# Shaping a minibinder against a bacterial GntR family regulator

The target, a bacterial GntR family transcriptional regulator or one domain of it: MKLMQNSGVPIYQQIADSFKTDILAGRYEQGEFLPSIRGLAKDLKISVITTMKAYEQLADEGLITAAQGKGFYVNAQDSEMIKEQHLRKVEESLTDAIAAAEVAGISNDELKGMLEALLEVDK

The starting design, a minibinder of 69 residues: SEEKERIRRALESAAEYAFELAKEAKRQGDHGGVSALKDRLYSIHDIAQEFGIDLEDFLVEKFEALENQ

Backbone model:
Amino acid sequence: MKLMQNSGVPIYQQIADSFKTDILAGRYEQGEFLPSIRGLAKDLKISVITTMKAYEQLADEGLITAAQGKGFYVNAQDSEMIKEQHLRKVEESLTDAIAAAEVAGISNDELKGMLEALLEVDK
Amino acid sequence: SEEKERIRRALESAAEYAFELAKEAKRQGDHGGVSALKDRLYSIHDIAQEFGIDLEDFLVEKFEALENQ
Repeated sequence: MKLMQNSGVPIYQQIADSFKTDILAGRYEQGEFLPSIRGLAKDLKISVITTMKAYEQLADEGLITAAQGKGFYVNAQDSEMIKEQHLRKVEESLTDAIAAAEVAGISNDELKGMLEALLEVDK
Repeated sequence: SEEKERIRRALESAAEYAFELAKEAKRQGDHGGVSALKDRLYSIHDIAQEFGIDLEDFLVEKFEALENQ
């Protein structure tokens, strides 16, 4: 994972977001353990406290569970959480398209027409 | 410096107090209280870093003790 210290996003949030993306993408199996907090902190050259905060956020969101003395394992994924991630990606992409259209002077009606045409391409 | 050591002791004292309250909240099953007190411990770490004070080992010990309770 790649951390950006000048991104305006706290390091612990970048860690949590990276694992959340990987978990919801199925890169971790149910019951699979994440790297240990101390191991990850050492590998990323960051504070153990920062890593703890990231893992606590993931646990609070229901993505991982602490197994006392063993670390944190990945929970069974909720289909609604997976759907929410995909819906957020769609919304983000549409927001970017709207912003680009405004710069280009493309009207809302023309943008809608472009979307409709694109939706027809693979039918 | 003497000022930096006073700040360190104040932060350690605040963290000890938050830790003791978090242990009591955990015994009572007050999960919201435990979460709020952990947030206070995280804030103490952030403040220590702003003053160039290294509290990592001290705070890790508190978090680990809380989890093992």

The site centred on a helical stretch of the target bearing the hydrophobic residues Val48, Ile49 and Met52. Around them lay Ser47, in the adjoining loop, and the charged Arg38, Lys53 and Glu56. The binder faced this patch with its second and third helices. All structures were generated by a model, and all effects on binding were predicted from them, with nothing measured.

Each round mutated the working design, meaning the best binder found up to that point.

## The binder residues around target Ile49 and Met52

Round 1 changed histidine 45 to valine and glutamate 56 to tryptophan, and the variant was predicted to bind worse. His45, on helix 2, had rested against target Ile49. The binder's Glu56, on helix 3, had touched target Ser47 and Val48 and hydrogen-bonded to the Val48 backbone. Tryptophan cannot accept such a bond, but the variant could not be placed reliably, and neither mutation could be blamed alone.

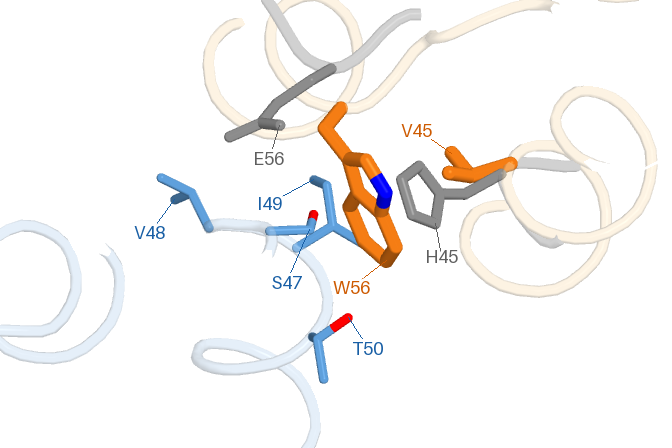
Histidine 45 to valine and glutamate 56 to tryptophan, overlaid on the earlier pose, with old side chains in gray, new ones in orange and target Ser47, Val48, Ile49 and Thr50 in blue. These views use one predicted model apiece and draw its polar contacts as dashes; only those that persist from model to model count as bonds in the text.

With tyrosine 42 to tryptophan, in round 2, the binder was expected to hold the target less firmly. From helix 2, Tyr42 had lain against target Ile49, Lys53 and Glu56, hydrogen-bonding to that glutamate. No dependable complex emerged with tryptophan, whose larger ring may have fitted the space poorly.

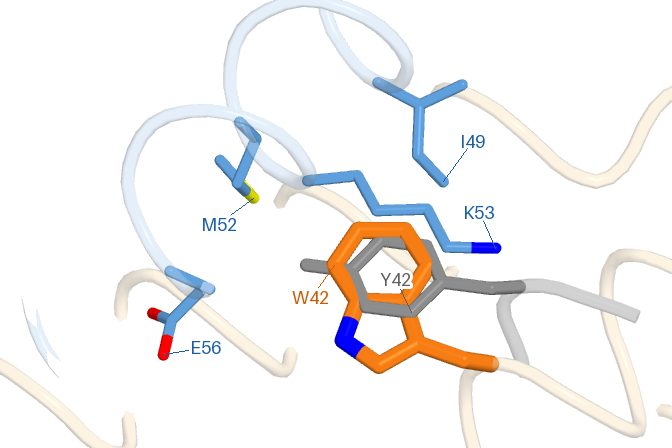
Tyrosine 42 to tryptophan, beside target Ile49, Met52, Lys53 and Glu56.

Round 3 changed phenylalanine 63 to glutamate, which by prediction would compromise binding. Phe63, on helix 3, had covered target Ile49 and Met52. The variant's placement was uncertain, but a charge that favors water would plausibly be a poor partner for those nonpolar side chains.

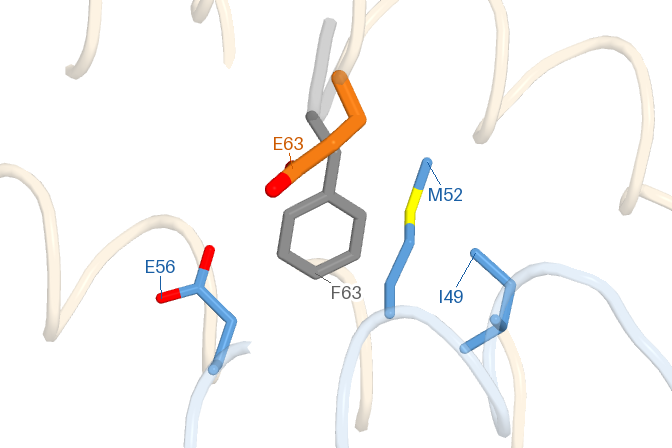
Phenylalanine 63 to glutamate, near target Ile49, Met52 and Glu56.

In round 4 the mutation was glutamate 64 to tyrosine, and the computed outcome was essentially no change. This helix 3 position gave up a salt bridge with target Arg38 and leaned on target Met52 instead, while binder Val60 lost touch with that methionine. The gain and losses may have cancelled, and the mutation was not kept.

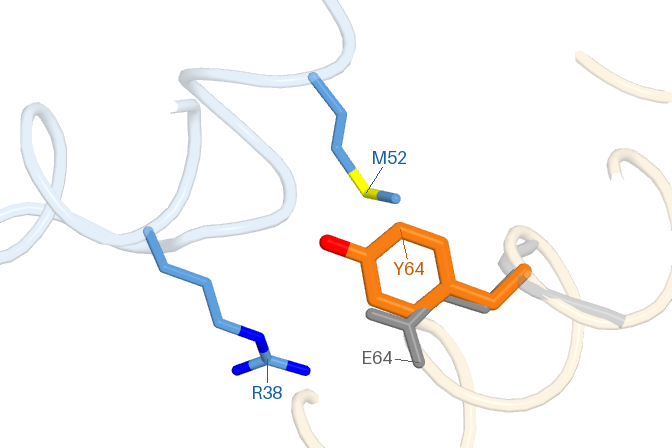
Glutamate 64 to tyrosine, with target Arg38 and Met52.

## Binder positions 42 and 56, on either side of the patch

The round 5 variant, tyrosine 42 to histidine with glutamate 56 to glutamine, was predicted to bind worse. It put a smaller, more polar ring where tyrosine had met target Ile49, and removed the charge beside the backbone of target Val48. Without a trustworthy structure, either change could have been responsible.

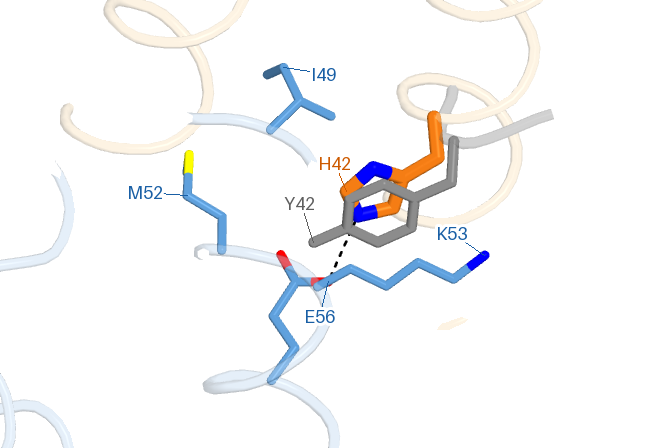
Tyrosine 42 to histidine, beside target Ile49, Met52, Lys53 and Glu56.

Round 6 changed glutamate 56 to aspartate, and this variant bound better in the model. The shorter side chain hydrogen-bonded to target Ser47 instead of the Val48 backbone, and binder Val60 lost its contact with target Met52. Since the charge was unchanged, the likely advantage was reach: aspartate seemed to hold its carboxylate at a better distance from the serine. Asp56 entered the working design.

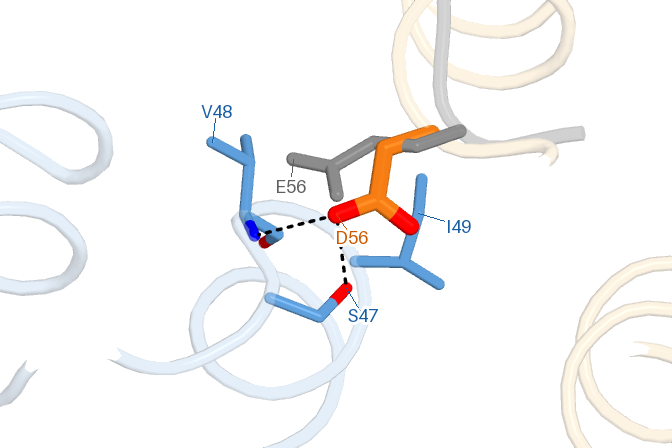
Glutamate 56 to aspartate, next to target Ser47, Val48 and Ile49.

With glutamate 2 to serine and tyrosine 42 to phenylalanine, in round 7, the binder was expected to hold the target about as firmly. Position 2, on helix 1, made no lasting contact in either form. Phe42 lost the hydrogen bond to target Glu56 but kept the ring's packing and also reached target Met52, as did binder Val60. The tyrosine hydroxyl therefore looked dispensable, though the pair was not adopted.

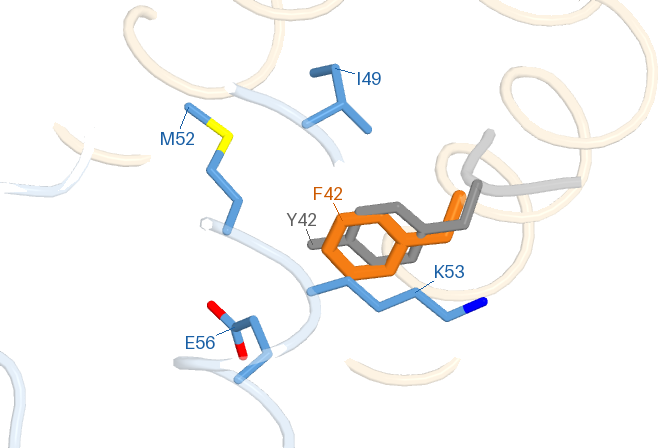
Tyrosine 42 to phenylalanine, among target Ile49, Met52, Lys53 and Glu56.

Round 8 changed tyrosine 42 to lysine and leucine 59 to lysine, which by prediction would severely compromise binding. Both Tyr42 and Leu59, on helix 3, had pressed against target Ile49. The variant found no convincing position, perhaps because enclosing that isoleucine now meant burying positive charges.

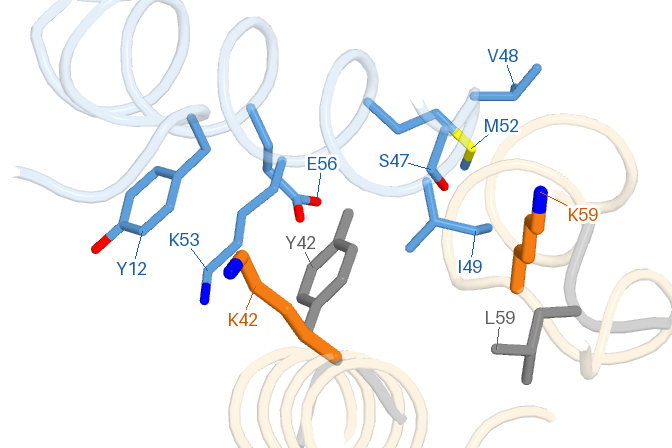
Tyrosine 42 to lysine and leucine 59 to lysine, superimposed on the earlier pose around target Val48, Ile49, Met52, Lys53 and Glu56.

In round 9 the mutations were tyrosine 42 to phenylalanine and aspartate 46 to alanine, and the computed outcome was an improvement. Phe42 again traded its hydrogen bond for contact with target Met52. Asp46, on helix 2, had only grazed target Lys53, and alanine made no steady contact. Comparison with round 7 pointed toward Ala46, possibly through alanine's preference for helices, but it was never tested alone and the contacts did not explain the gain. Both mutations were carried forward.

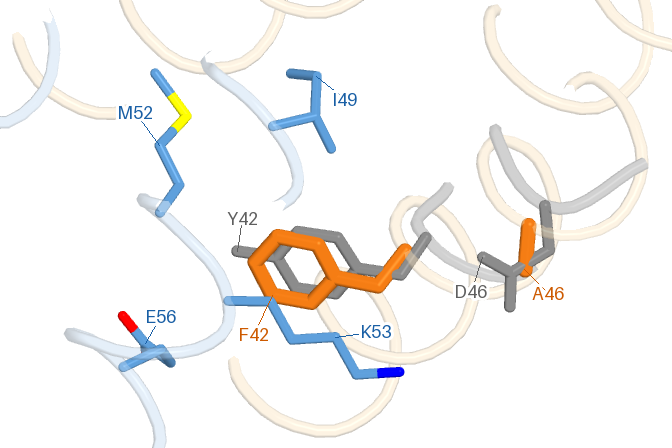
Tyrosine 42 to phenylalanine and aspartate 46 to alanine, with target Ile49, Met52, Lys53 and Glu56.

## The target's Ser47 loop and its neighbors

The round 10 variant, glutamine 49 to tyrosine with aspartate 56 to methionine, was predicted to bind far worse. Binder Gln49, on helix 2, had merely brushed target Ser47 and Thr50, whereas Asp56 had hydrogen-bonded to that serine. Methionine is a poor substitute in such a bond, although the lack of a reliable structure left the cause open.

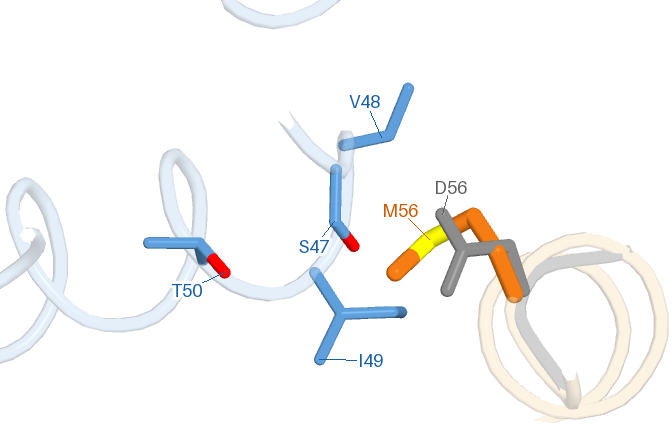
Aspartate 56 to methionine, overlaid on the earlier pose by target Ser47, Val48, Ile49 and Thr50.

Round 11 changed phenylalanine 42 to asparagine and aspartate 56 to tyrosine, and the variant bound far worse in the model. A small amide replaced the ring against target Ile49 and Met52, while a bulky ring replaced the small acid at target Ser47. No clear binding mode remained, and both substitutions may have been mismatched to their surroundings.

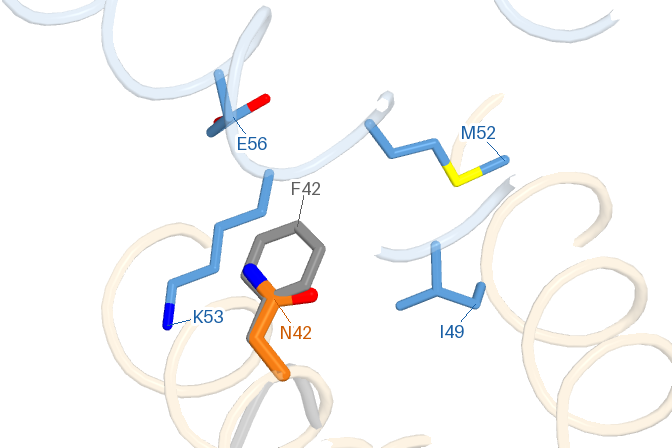
Phenylalanine 42 to asparagine, set on the earlier pose with target Ile49, Met52, Lys53 and Glu56.

With histidine 45 to leucine and glutamine 49 to threonine, in round 12, the binder was expected to hold the target much less firmly. In the working design, His45 both lay against target Ile49 and hydrogen-bonded to target Ser47, while Gln49 was peripheral. Leucine could offer packing but no such bond. As in round 1, however, the histidine was not replaced alone, and the resulting complex was uncertain.

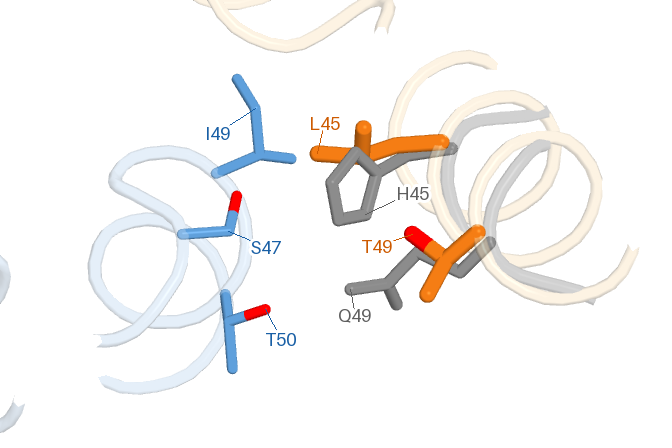
Histidine 45 to leucine and glutamine 49 to threonine, superimposed on the earlier pose near target Ser47, Ile49 and Thr50.

Round 13 changed aspartate 56 to glutamine, which by prediction would greatly weaken binding. Gln56 left target Ser47 to touch Val48 and hydrogen-bond to its backbone, and binder His45 also lost its bond to the serine. New contacts, from binder Lys38 to target Glu56 and from the backbone of binder Asn68 to target Gln68, did not compensate. This single mutation suggested that a short, charged side chain suited the loop much better than a longer, neutral one.

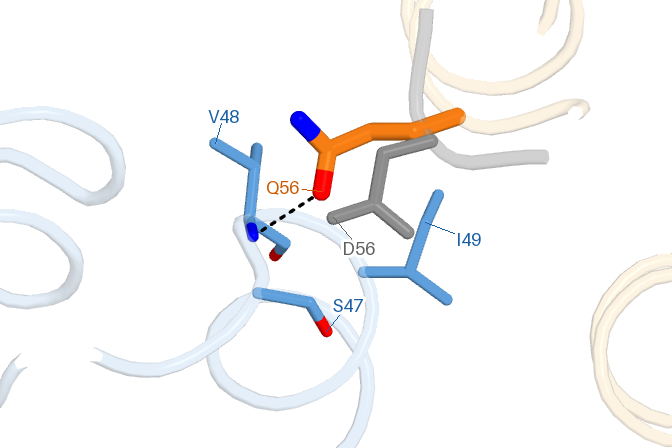
Aspartate 56 to glutamine, beside target Ser47, Val48 and Ile49.

## Binder helix 3 and the surface toward target Arg38

In round 14 the mutations were aspartate 56 to tyrosine and glutamate 64 to tyrosine, and the computed outcome was a steep decline. They removed the acids that had engaged target Ser47 and Arg38, and the binder could not be placed with confidence. Tyr64 had been tolerated in round 4, albeit in an earlier design, so suspicion fell mainly on Tyr56.

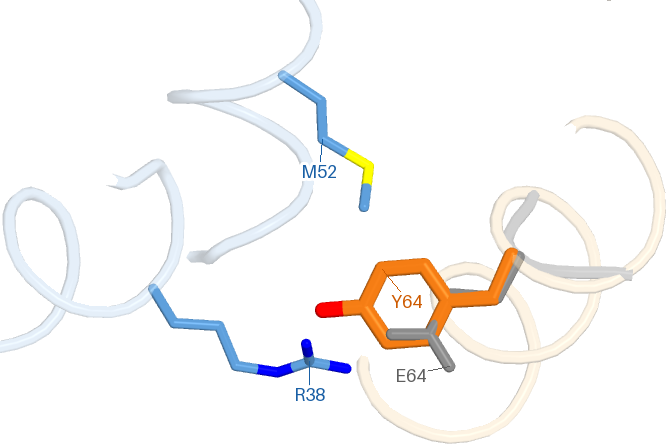
Glutamate 64 to tyrosine, overlaid on the earlier pose with target Arg38 and Met52.

The round 15 variant, valine 60 to tryptophan, was predicted to bind better. Valine had reached only target Val48 and Ile49, whereas the broad indole ring also covered Ile37, Arg38 and Met52. Binder Asp56 gained contact with target Val48 and Ile49, including a hydrogen bond to the Val48 backbone. The wider packing and added bond apparently outweighed the loss of the salt bridge between binder Glu64 and target Arg38. Trp60 joined the working design.

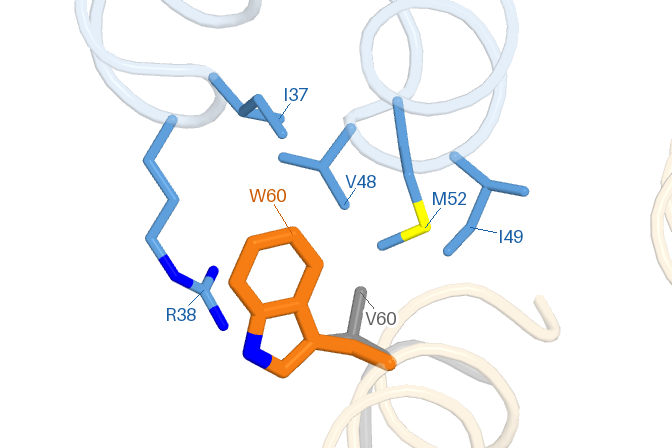
Valine 60 to tryptophan, among target Ile37, Arg38, Val48, Ile49 and Met52.

Round 16 changed glutamate 16 to arginine and aspartate 56 to glutamine, and the variant bound worse in the model. Position 16, on helix 1, had no persistent target contact before or after. Gln56 kept the backbone bond to target Val48 but lost the bond to Ser47, and both it and binder Trp60 lost contact with target Ile49. In light of round 13, glutamine was the likelier cause.

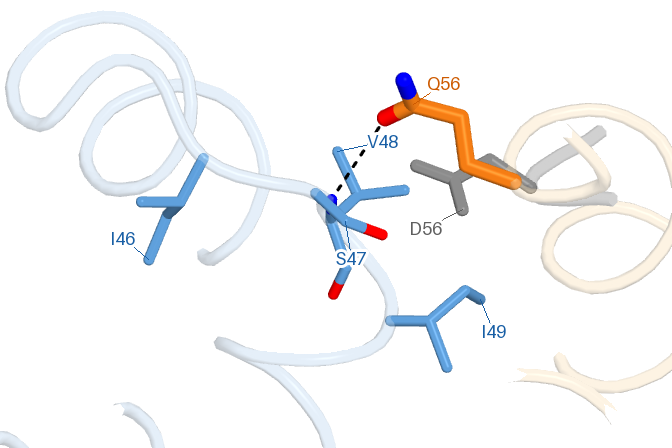
Aspartate 56 to glutamine, near target Ile46, Ser47, Val48 and Ile49.

With glutamine 49 to alanine and leucine 59 to lysine, in round 17, the binder was expected to hold the target far less firmly. Gln49 had only skimmed target Ser47 and Thr50, while Leu59 had given target Ile49 a nonpolar partner. No credible complex was obtained. As in round 8, a charge at position 59 was a plausible cause, though neither round isolated it.

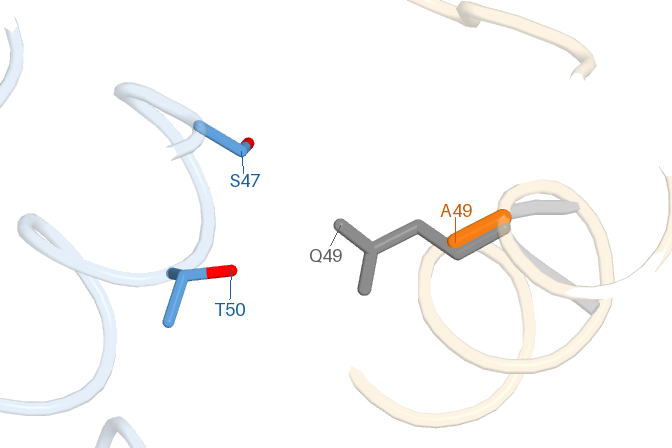
Glutamine 49 to alanine, set on the earlier pose beside target Ser47 and Thr50.

Round 18 changed aspartate 56 to glutamine and tryptophan 60 to leucine, which by prediction would badly compromise binding. Leu60 retained target Val48 and Ile49 but fell short of Ile37, Arg38 and Met52. Gln56 lost target Ile49, although this time it hydrogen-bonded to both Ser47 and the Val48 backbone, and binder Glu64 regained its salt bridge with target Arg38. Those polar contacts were apparently not enough to make up for the lost packing and the missing carboxylate.

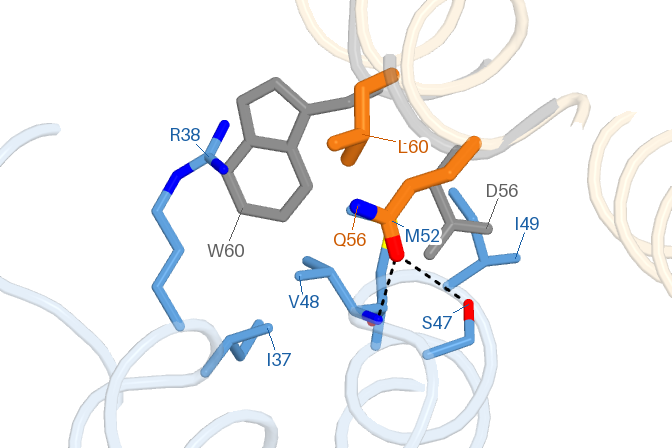
Tryptophan 60 to leucine and aspartate 56 to glutamine, with target Ile37, Arg38, Ser47, Val48, Ile49 and Met52.

## The interface as a whole

The best design was the one from round 15, predicted to bind far better than the start and modelled with a confident interface. It combined tyrosine 42 to phenylalanine, aspartate 46 to alanine, glutamate 56 to aspartate and valine 60 to tryptophan.

Its sequence: SEEKERIRRALESAAEYAFELAKEAKRQGDHGGVSALKDRLFSIHAIAQEFGIDLDDFLWEKFEALENQ

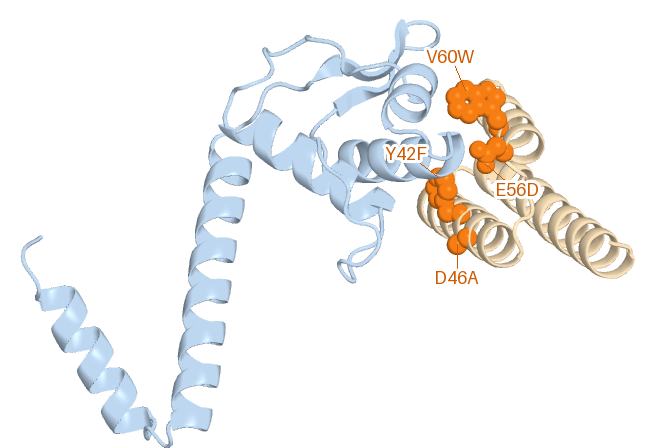
The whole final complex, with the target in pale blue, the binder in pale orange and the side chains that differ from the start as orange spheres.

The predictions favored a binder that surrounded target Ile49 and its neighbors with nonpolar side chains: a six-membered aromatic ring at position 42, leucine at 59, a broad tryptophan at 60 and phenylalanine at 63. At the polar edge they favored a short acid at 56, bonded to target Ser47 and the Val48 backbone, with His45 sharing the serine. Ala46 was favored in company with Phe42. Binder Lys38 and Asn68 made polar contacts with target Glu56 and Gln68 but were never varied, and the salt bridge from binder Glu64 appeared expendable.

The clearest choices to avoid, each tested alone, were tryptophan at 42, glutamine at 56 and glutamate at 63. Paired mutations also argued, less directly, against histidine, asparagine or lysine at 42, aliphatic residues at 45, bulky residues at 56 and lysine at 59.